Researcher: The target is a bacterial luciferase-like domain-containing protein.

Target sequence: MAASRPCDVSSAHPKEARMKFGLYSSIASPPRGEHIDRCIDEVIAEAQLAESCGFDSCFFGEHHQDTDGFLPSPLIVATAVAARTRTLRVGTSVILLPLHHPVHLAEDAITLDLVSRGRLVIGVGIGYQPADFRAFSVPMDERLARFEESVEILRLCWAGEPFSFRGKHYDLEDVRIMPRPYQKSGPPLWIGASVAAAARRAGRIADGFVGTPSTSMENATALATVYKDAAREAGRPAHVVQMRDAWVASTRAEAEAVYGPHVMAAYKYYWDNKLAEFRSIPAGTPFTLQNLAPDRLVLGDPETCVREFHRWQEAIGAETFLLRFRHAHSGGPPHEKIVEAIKLFGERVIPHCREVAR

Starting binder sequence: DPDKIMSEVIKILEDAFEDDLNSGKSEEEIRDNMDELFEKELEEAKEEVKKEFENDEELEDFVDDFEEFYDEFILYMFEQLR

Computed backbone of the complex, before any changes:
């Protein structure tokens, strides 16, 4: 087999895939939305900067009726970002799927997919707020069935052939979707999950799984395992994306001083309201950054952040991390500090996370 | 029907929240009462849907979805007081 030994150093294939980084940008102006237009401008500028600094993506959520003005239309802002960027993936994490007519959503997604020349990812979730369901005239008792039917309808819309659909809640006849998406099979569809049932659903019907930003490494590992097992059973490739509350500064002390007050304010709200991600912490544990940060936050100097992202990747099998700097209800560091962090991630963290381990 | 059961429980929870709020109970008292009511309603819902499901995994998925709903619901209800 003399011909089997080409000069093939470039074909060495490390087992770990290259680590990818995105932003999850909360566009809100706590407490009452007073500066929401400024927040929009800042987030768009941050996305453009992140692209130039080696970030791979930027994602947006959907909230309704929040007093801090959290933007309800993630595809619209993702389109603004896509139009001002060239390579950055854009997407949602997550759209509250039952609140949207699936044909209209499919058409909006095609439009953004075309505008971005194939950079769109659609992340979806079920939604839980009765007041939002009332505002959209969607009966709450129909949300799970509408979610499942809508996933199927989205894929039919993006497949590009005329179709009819006869479901429990949608009755569609001779639907033809034009134009065709830029991505031949439509944008990837991800499901965000914070419990095993949702992670299992992602494995069965989605193209990827997105883990929540504030849960422990142990719980994130458990959910990723449920997702991967379900994907294997369904014959689907597994794509694990993990959201993380994270910050880098020149020193750990600076990272804690700049980011700590904001993330702890956000966690205080959920801690006081007994959010499930914090119920595993022993009763009586003092509410401090030192007690909550281990195996939860990626926070410190560049060397610490690189080490921590490798630990997280090994534990959960994620190749993509979506970093959250701003929080609903409590906000985040000023725009100028976020700009400094994005530059430092790009200069000192991301390149070292992408090196092949030896 | 699992979705119909969830809608009925939501109505019960919203009514109980409003009643406690209008009676002047503290947020801690309201939260404790809501948690107790939810646990009761979840157990009743589990018994009702058990006959509809083919396996234990479907029941576990129902419980998981219901508990995730409650966590988001209760946070939203208290946020509206601010």
């Amino acid at each position: 087999m003399a011909a089997s030994r080409p000069c093939d150093v470039s074909s060495a294939h490390p087992k770990e895939a290259r680590m990818k980084f995105g932003l999850y940008s909360s566009i809100a102006s706590p407490p009452r939305g007073e500066h929401i237009d400024r927040c929009i401008d800042e987030v768009i500028a941050e996305a453009q900067l992140a692209e130039s600094c080696g970030f791979d993506s930027c994602f947006f959520g959907e909230h309704h009726q929040d007093t801090d003005g959290f933007l309800p239309s993630p595809l619209i802002v993702a389109t603004a970002v896509a139009a001002r960027t060239r390579t950055l993936r854009v997407g949602t994490s997550v759209i509250l799927l039952p609140l949207h007519h699936p044909v209209h959503l499919a058409e909006d997604a095609i439009t953004l997919d075309l505008v971005s020349r194939g950079r769109l990812v659609i992340g979806v979730g079920i939604g839980y707020q009765p007041a939002d369901f009332r505002a959209f005239s969607v009966p709450m008792d129909e949300r799970l069935a509408r979610f499942e039917e809508s996933v199927e309808i989205l894929r039919l819309c993006w497949a590009g052939e005329p179709f009819s659909f006869r479901g429990k809640h949608y009755d569609l006849e001779d639907v033809r979707i034009m134009p065709r998406p830029y991505q031949k099979s439509g944008p990837p569809l991800w499901i965000g999950a914070s419990v095993a049932a949702a992670a299992r659903r992602a494995g069965r019907i989605a193209d990827g799984f997105v883990g929540t930003p504030s849960t422990s490494m142990e719980n994130a590992t458990a959910l990723a395992t449920v997702y991967k097992d379900a994907a294997r059973e369904a014959g689907r490739p597994a794509h694990v994306v993990q959201m993380r509350d994270a910050w880098v500064a020149s020193t750990r002390a600076e990272a804690e001083a700049v980011y700590g007050p904001h993330v702890m304010a956000a966690y205080k709200y959920y801690w006081d309201n007994k959010l499930a991600e914090f119920r595993s912490i022993p009763a009586g544990t003092p509410f401090t950054l030192q007690n909550l940060a281990p195996d939860r936050l990626v926070l410190g100097d560049p060397e610490t952040c690189v080490r921590e992202f490798h630990r997280w990747q090994e534990a959960i099998g994620a190749e993509t991390f979506l970093l959250r700097f701003r929080h609903a209800h409590s906000g985040g560091p000023p725009h100028e500090k976020i700009v400094e962090a994005i530059k430092l991630f790009g200069e000192r963290v991301i390149p070292h996370c992408r090196e092949v381990a030896r | 029907d699992p979705d119909k059961i969830m809608s009925e429980v939501i109505k019960i929870l919203e009514d109980a929240f409003e009643d406690d709020l209008n009676s002047g109970k503290s947020e801690e008292e309201i939260r404790d009462n809501m948690d107790e009511l939810f646990e009761k309603e979840l157990e009743e819902a589990k018994e009702e849907v058990k006959k509809e499901f083919e396996n234990d995994e479907e029941l576990e998925d129902f419980v998981d979805d219901f508990e995730e709903f409650y966590d988001e619901f209760i946070l939203y209800m208290f946020e509206q007081l601010r």

Modeller: All structures and outcomes here are computed predictions, not laboratory measurements.

Researcher: What does Asp3Asn do in the binder's first helix?

Modeller: The modelled interface is essentially unchanged, so the starting design remains the baseline. Asp3 rests against target Asp141; asparagine keeps that contact and adds a hydrogen bond to its backbone, without evident benefit.

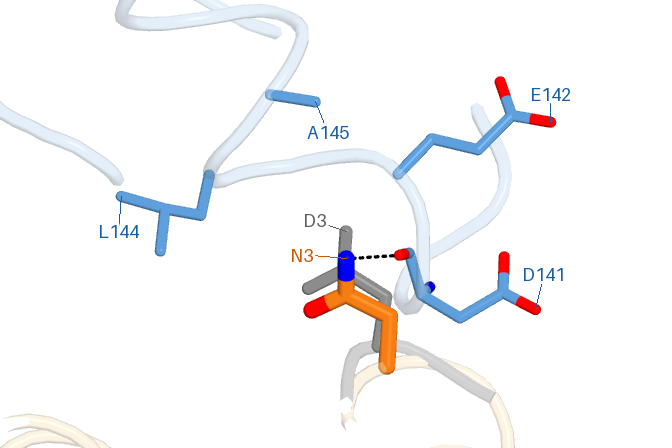
Binder change Asp3Asn, with the old side chain gray, the new one orange, and target Asp141, Glu142, Leu144 and Ala145 blue. These views use one predicted model apiece and draw its polar contacts as dashes; the text counts only contacts that most of the models share.

Researcher: And Asp65Arg, in the third helix?

Modeller: The modelled interface deteriorates, and the change is dropped. Asp65 only grazes target Tyr128 and Arg143, and the mutant cannot be placed reliably. A positive charge may be unwelcome near the target's arginines.

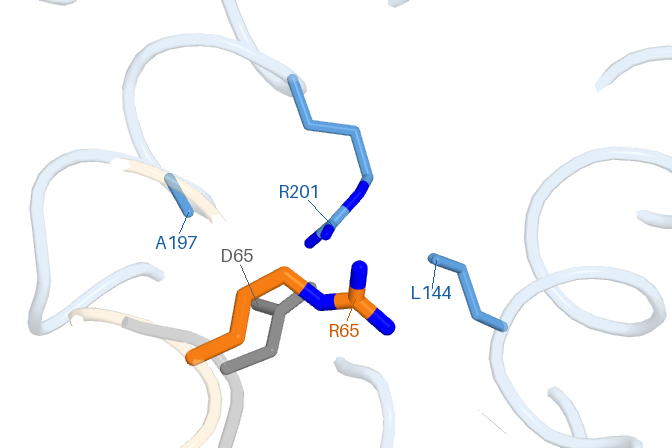
Asp65Arg beside target Leu144, Ala197 and Arg201.

Researcher: What about Asp65Tyr with Tyr76His, along the same helix?

Modeller: This pair improves the modelled interface and becomes the baseline. Where aspartate made little contact, Tyr65 lies against target Ile126, Ala197 and Ala198 and hydrogen bonds to Arg201. Its ring plausibly suits the nonpolar patch, and its hydroxyl the polar rim. Binder His76 keeps the old contact with target Gln129 but loses Ala131, while binder Glu14 gains contact with target Pro130. Neither change can be credited alone.

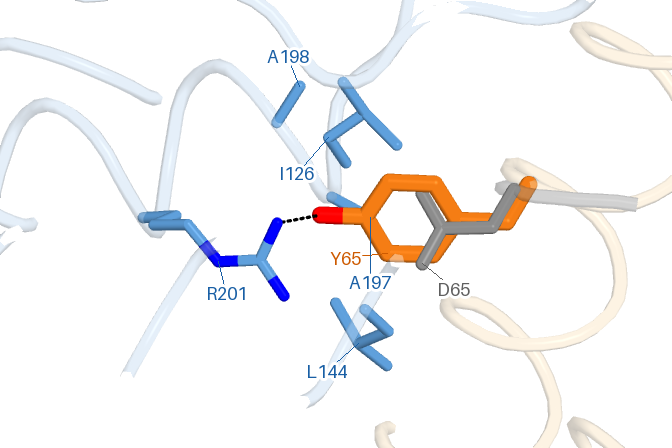
Asp65Tyr among target Ile126, Leu144, Ala197, Ala198 and Arg201.

Researcher: How does Glu14Lys fare in the first helix?

Modeller: The modelled interface deteriorates sharply, so Glu14 stays. The glutamate touches target Pro130 and forms a salt bridge with Arg134. Lysine probably turns that attraction into repulsion, although the mutant's position is uncertain.

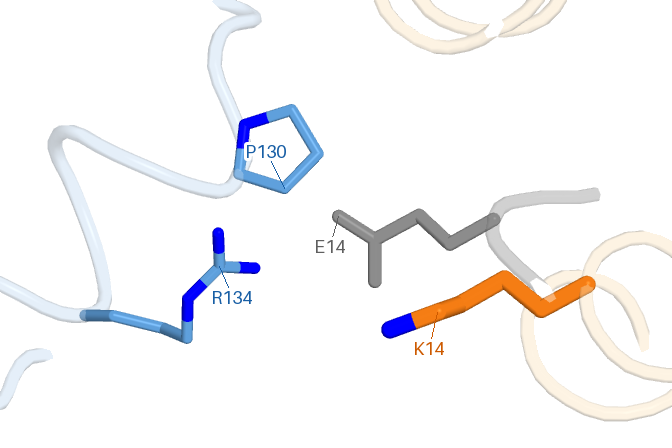
Glu14Lys with target Pro130 and Arg134.

Researcher: What happens with Asp61Tyr, in the third helix?

Modeller: It brings a large deterioration in the modelled interface and is discarded. Asp61 sits against target Ala197 and pairs with Arg200. There is no dependable structure for the mutant, but tyrosine removes the charge behind that salt bridge and may crowd the site.

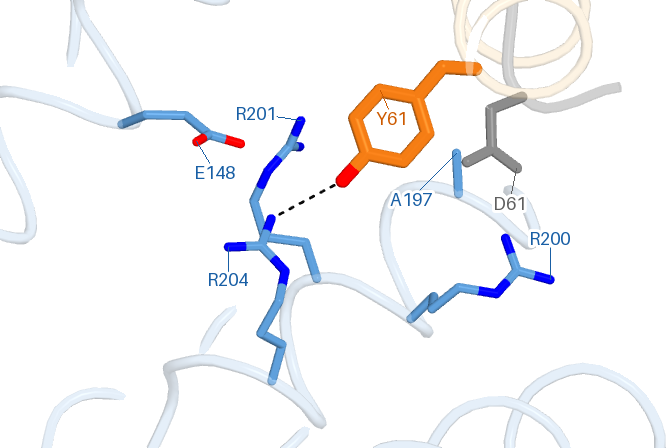
Asp61Tyr near target Glu148, Ala197, Arg200, Arg201 and Arg204.

Researcher: And Glu57Gln, one turn earlier?

Modeller: The modelled interface holds steady, and the baseline keeps Glu57. Glutamine still touches target Arg200 but gives up the salt bridge. That bridge seems dispensable, perhaps because binder Asp61 pairs with the same arginine.

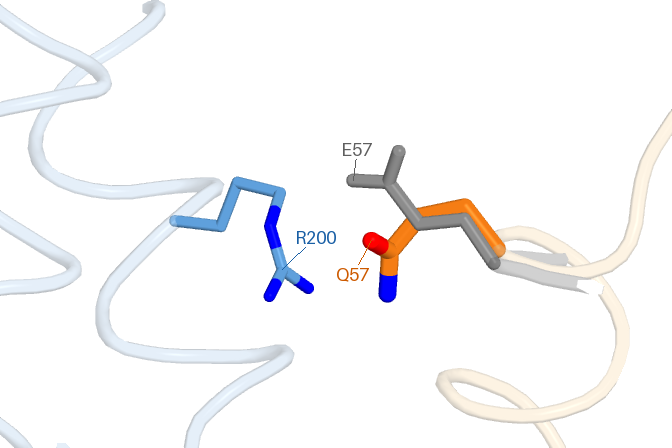
Glu57Gln next to target Arg200.

Researcher: Suppose Glu14Asp and Asp61Thr come together?

Modeller: Then the modelled interface deteriorates, and neither is kept. The original residues form salt bridges with target Arg134 and Arg200, respectively. Aspartate has less reach than glutamate and threonine has no charge, so either pairing could suffer, but the mutant's contacts are unresolved.

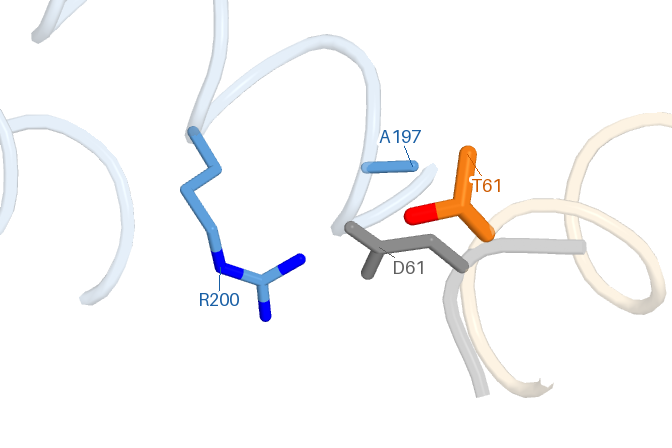
Asp61Thr with target Ala197 and Arg200.

Researcher: What does Asp61Val do by itself?

Modeller: With valine the modelled interface deteriorates, so Asp61 remains. The mutant's placement is unclear. A nonpolar side chain might suit target Ala197, but it cannot replace the salt bridge to Arg200. Every replacement at binder position 61 removes the acid, suggesting that its charge matters.

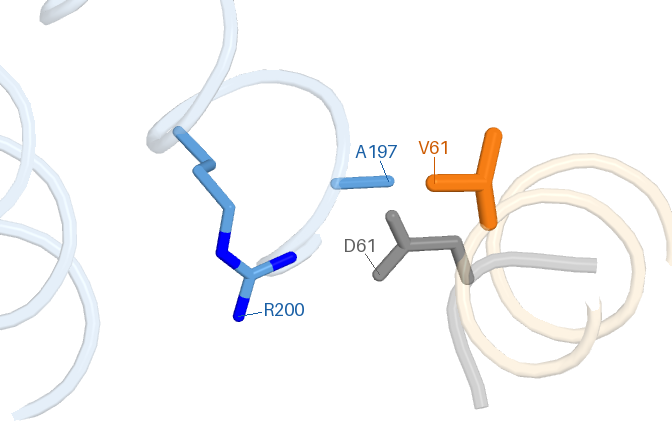
Asp61Val facing target Ala197 and Arg200.

Researcher: How about Glu68Ile with Leu75Tyr, both in the third helix?

Modeller: The modelled interface deteriorates greatly, and the baseline stands. Glu68 hydrogen bonds to target Tyr128 and Ser194 and lies against Val195, while binder Leu75 meets target Tyr269, Tyr270 and Asn273. Isoleucine's side chain cannot make those hydrogen bonds, and tyrosine may be too bulky. With two changes and no trustworthy arrangement, both explanations are tentative.

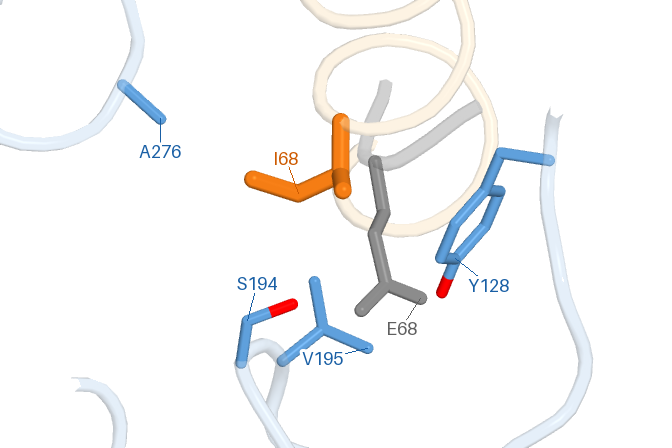
Glu68Ile among target Tyr128, Ser194, Val195 and Ala276.

Researcher: And Glu14Asp combined with Tyr65Lys?

Modeller: The modelled interface deteriorates severely, so both are left behind. The mutant has no reliable placement. Shortening Glu14 may strain its salt bridge to target Arg134. Lysine, meanwhile, replaces the ring covering target Ile126, Ala197 and Ala198 with a charge that Arg201 could repel.

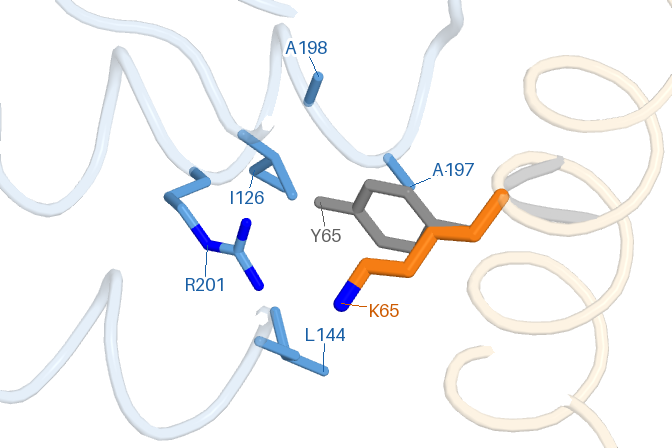
Tyr65Lys, overlaid on the earlier design's pose, with target Ile126, Leu144, Ala197, Ala198 and Arg201.

Researcher: What comes of Glu79Tyr, near the third helix's end?

Modeller: The modelled interface improves greatly, making this mutant the baseline. Like glutamate, tyrosine contacts target Tyr269 and His329 and hydrogen bonds through its backbone to Tyr269, though the hydrogen bond to His329 is lost. An aromatic ring may fit these aromatic neighbours better, but the contacts alone do not explain so large a gain.

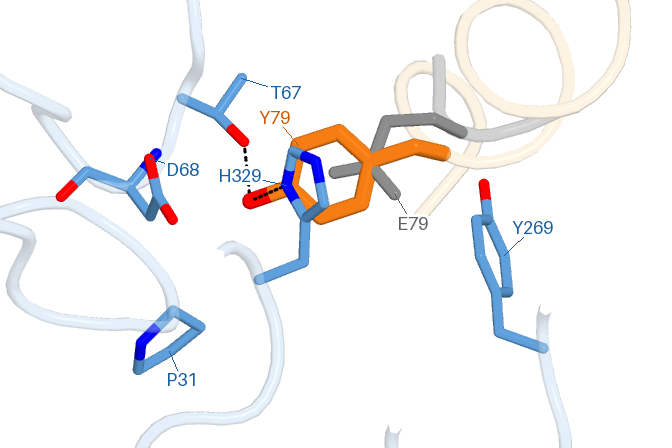
Glu79Tyr with target Pro31, Thr67, Asp68, Tyr269 and His329.

Researcher: What about Glu68Met and Phe73Leu, in that same helix?

Modeller: Together they make the modelled interface deteriorate sharply, and neither carries forward. Methionine still touches target Val195 but loses glutamate's hydrogen bonds to Tyr128 and Ser194. Leucine preserves phenylalanine's contact with target Pro130. Despite some new contacts elsewhere, binder Tyr65 loses target Ile126, and binder Phe69 trades target Pro130 and Met140 for Arg143. Glu68 may help position the binder's helix, though it is never changed alone.

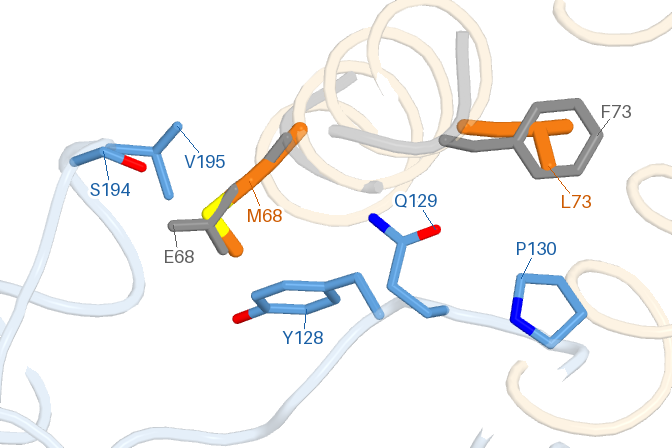
Glu68Met and Phe73Leu with target Tyr128, Gln129, Pro130, Ser194 and Val195.

Researcher: How do Lys4Glu and Met6Lys fare, early in the first helix?

Modeller: The modelled interface deteriorates steeply, leaving the baseline as it is. Lys4 merely brushes target Asp141, as binder Met6 does target Arg143, so lost contacts explain little. Each change could put like charges together, but the mutant's geometry is too uncertain to confirm that.

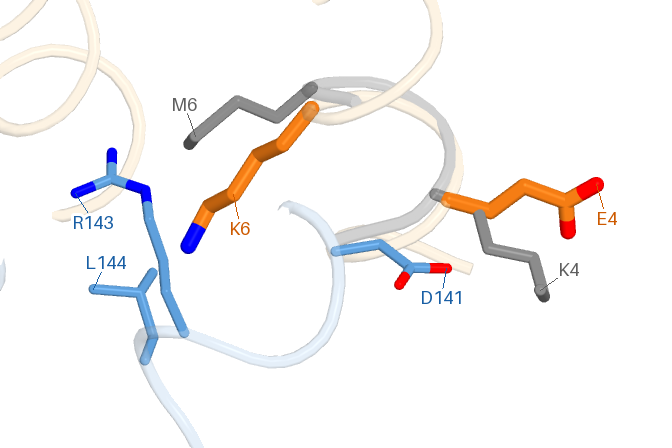
Lys4Glu and Met6Lys, overlaid on the earlier design's pose, with target Asp141, Arg143 and Leu144.

Researcher: And Phe78Leu, in the third helix?

Modeller: Here the modelled interface deteriorates, so Phe78 is retained. Its backbone hydrogen bond to target Tyr269 gives way to simple packing, and binder Glu27 gains a hydrogen bond to that tyrosine. Binder Asp35 loses a salt bridge to target Lys274, and binder Asp71 loses contact with target Leu275. Those losses may outweigh the gains.

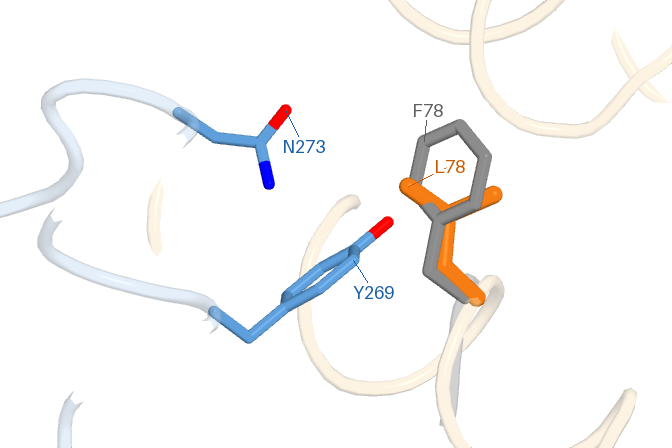
Phe78Leu beside target Tyr269 and Asn273.

Researcher: What do the nearby changes Ile74Met and Leu75Val do together?

Modeller: They improve the modelled interface and join the baseline. Ile74 scarcely reaches target Asn273, whereas methionine settles against it. Valine keeps leucine's contacts with target Tyr269, Tyr270 and Leu275 and adds Asn273. A flexible side chain beside a smaller one may fit this surface more closely, but their contributions cannot be separated.

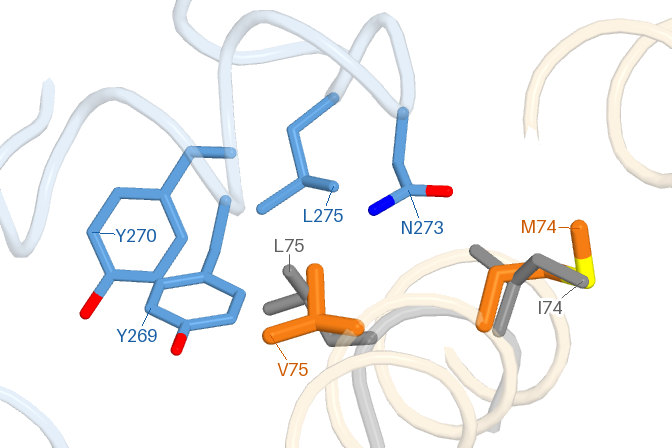
Ile74Met and Leu75Val with target Tyr269, Tyr270, Asn273 and Leu275.

Researcher: What about Tyr65Asp, with Arg82Ser in the binder's tail?

Modeller: The modelled interface deteriorates, and the pair is set aside. Aspartate replaces the hydrogen bond to target Arg201 with a salt bridge, but abandons tyrosine's packing against target Ile126, Leu144, Ala197 and Ala198. Serine keeps arginine's hydrogen bond to target Tyr269 without its packing, and binder Glu68 gains a hydrogen bond to target Ser194's backbone. The new polar contacts apparently cannot offset packing lost at one or both sites.

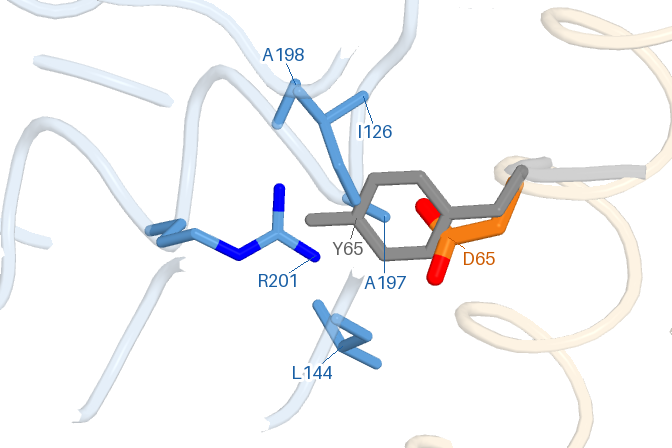
Tyr65Asp among target Ile126, Leu144, Ala197, Ala198 and Arg201.

Researcher: Which design is best overall?

Modeller: The one carrying Asp65Tyr, Ile74Met, Leu75Val, Tyr76His and Glu79Tyr. Its modelled interface improves greatly on the start and is predicted with confidence.

Final sequence: DPDKIMSEVIKILEDAFEDDLNSGKSEEEIRDNMDELFEKELEEAKEEVKKEFENDEELEDFVDYFEEFYDEFMVHMFYQLR

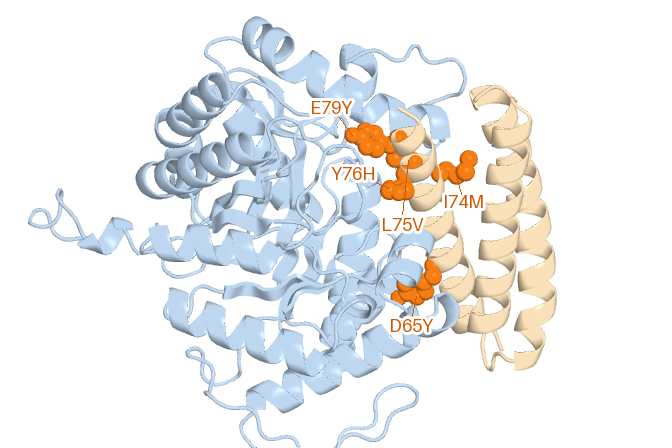
The final complex, with the target pale blue, the binder pale orange, and side chains differing from the start as orange spheres.

Researcher: So what does this target want from a binder?

Modeller: The predictions favor an interface carried by the binder's third helix, supported by the first. They favor acids at binder positions 14 and 61, facing target Arg134 and Arg200, and probably glutamate at binder position 68 for hydrogen bonds to target Tyr128 and Ser194.

For packing, the clearest preference is binder Tyr79 beside target Tyr269 and His329, and binder Phe78 fares better than leucine. Paired changes support binder Tyr65 on the nonpolar patch around target Ile126, and binder Met74 with Val75 around target Asn273. Binder Ile10, Phe69 and Phe73 cover target Pro130, though their individual importance is untested.

Binder positions 3 and 57 tolerate neutral amides. The predictions discourage positive charge at 14 or 65, removing the acid at 61, introducing Glu4 with Lys6, and probably nonpolar replacements at 68.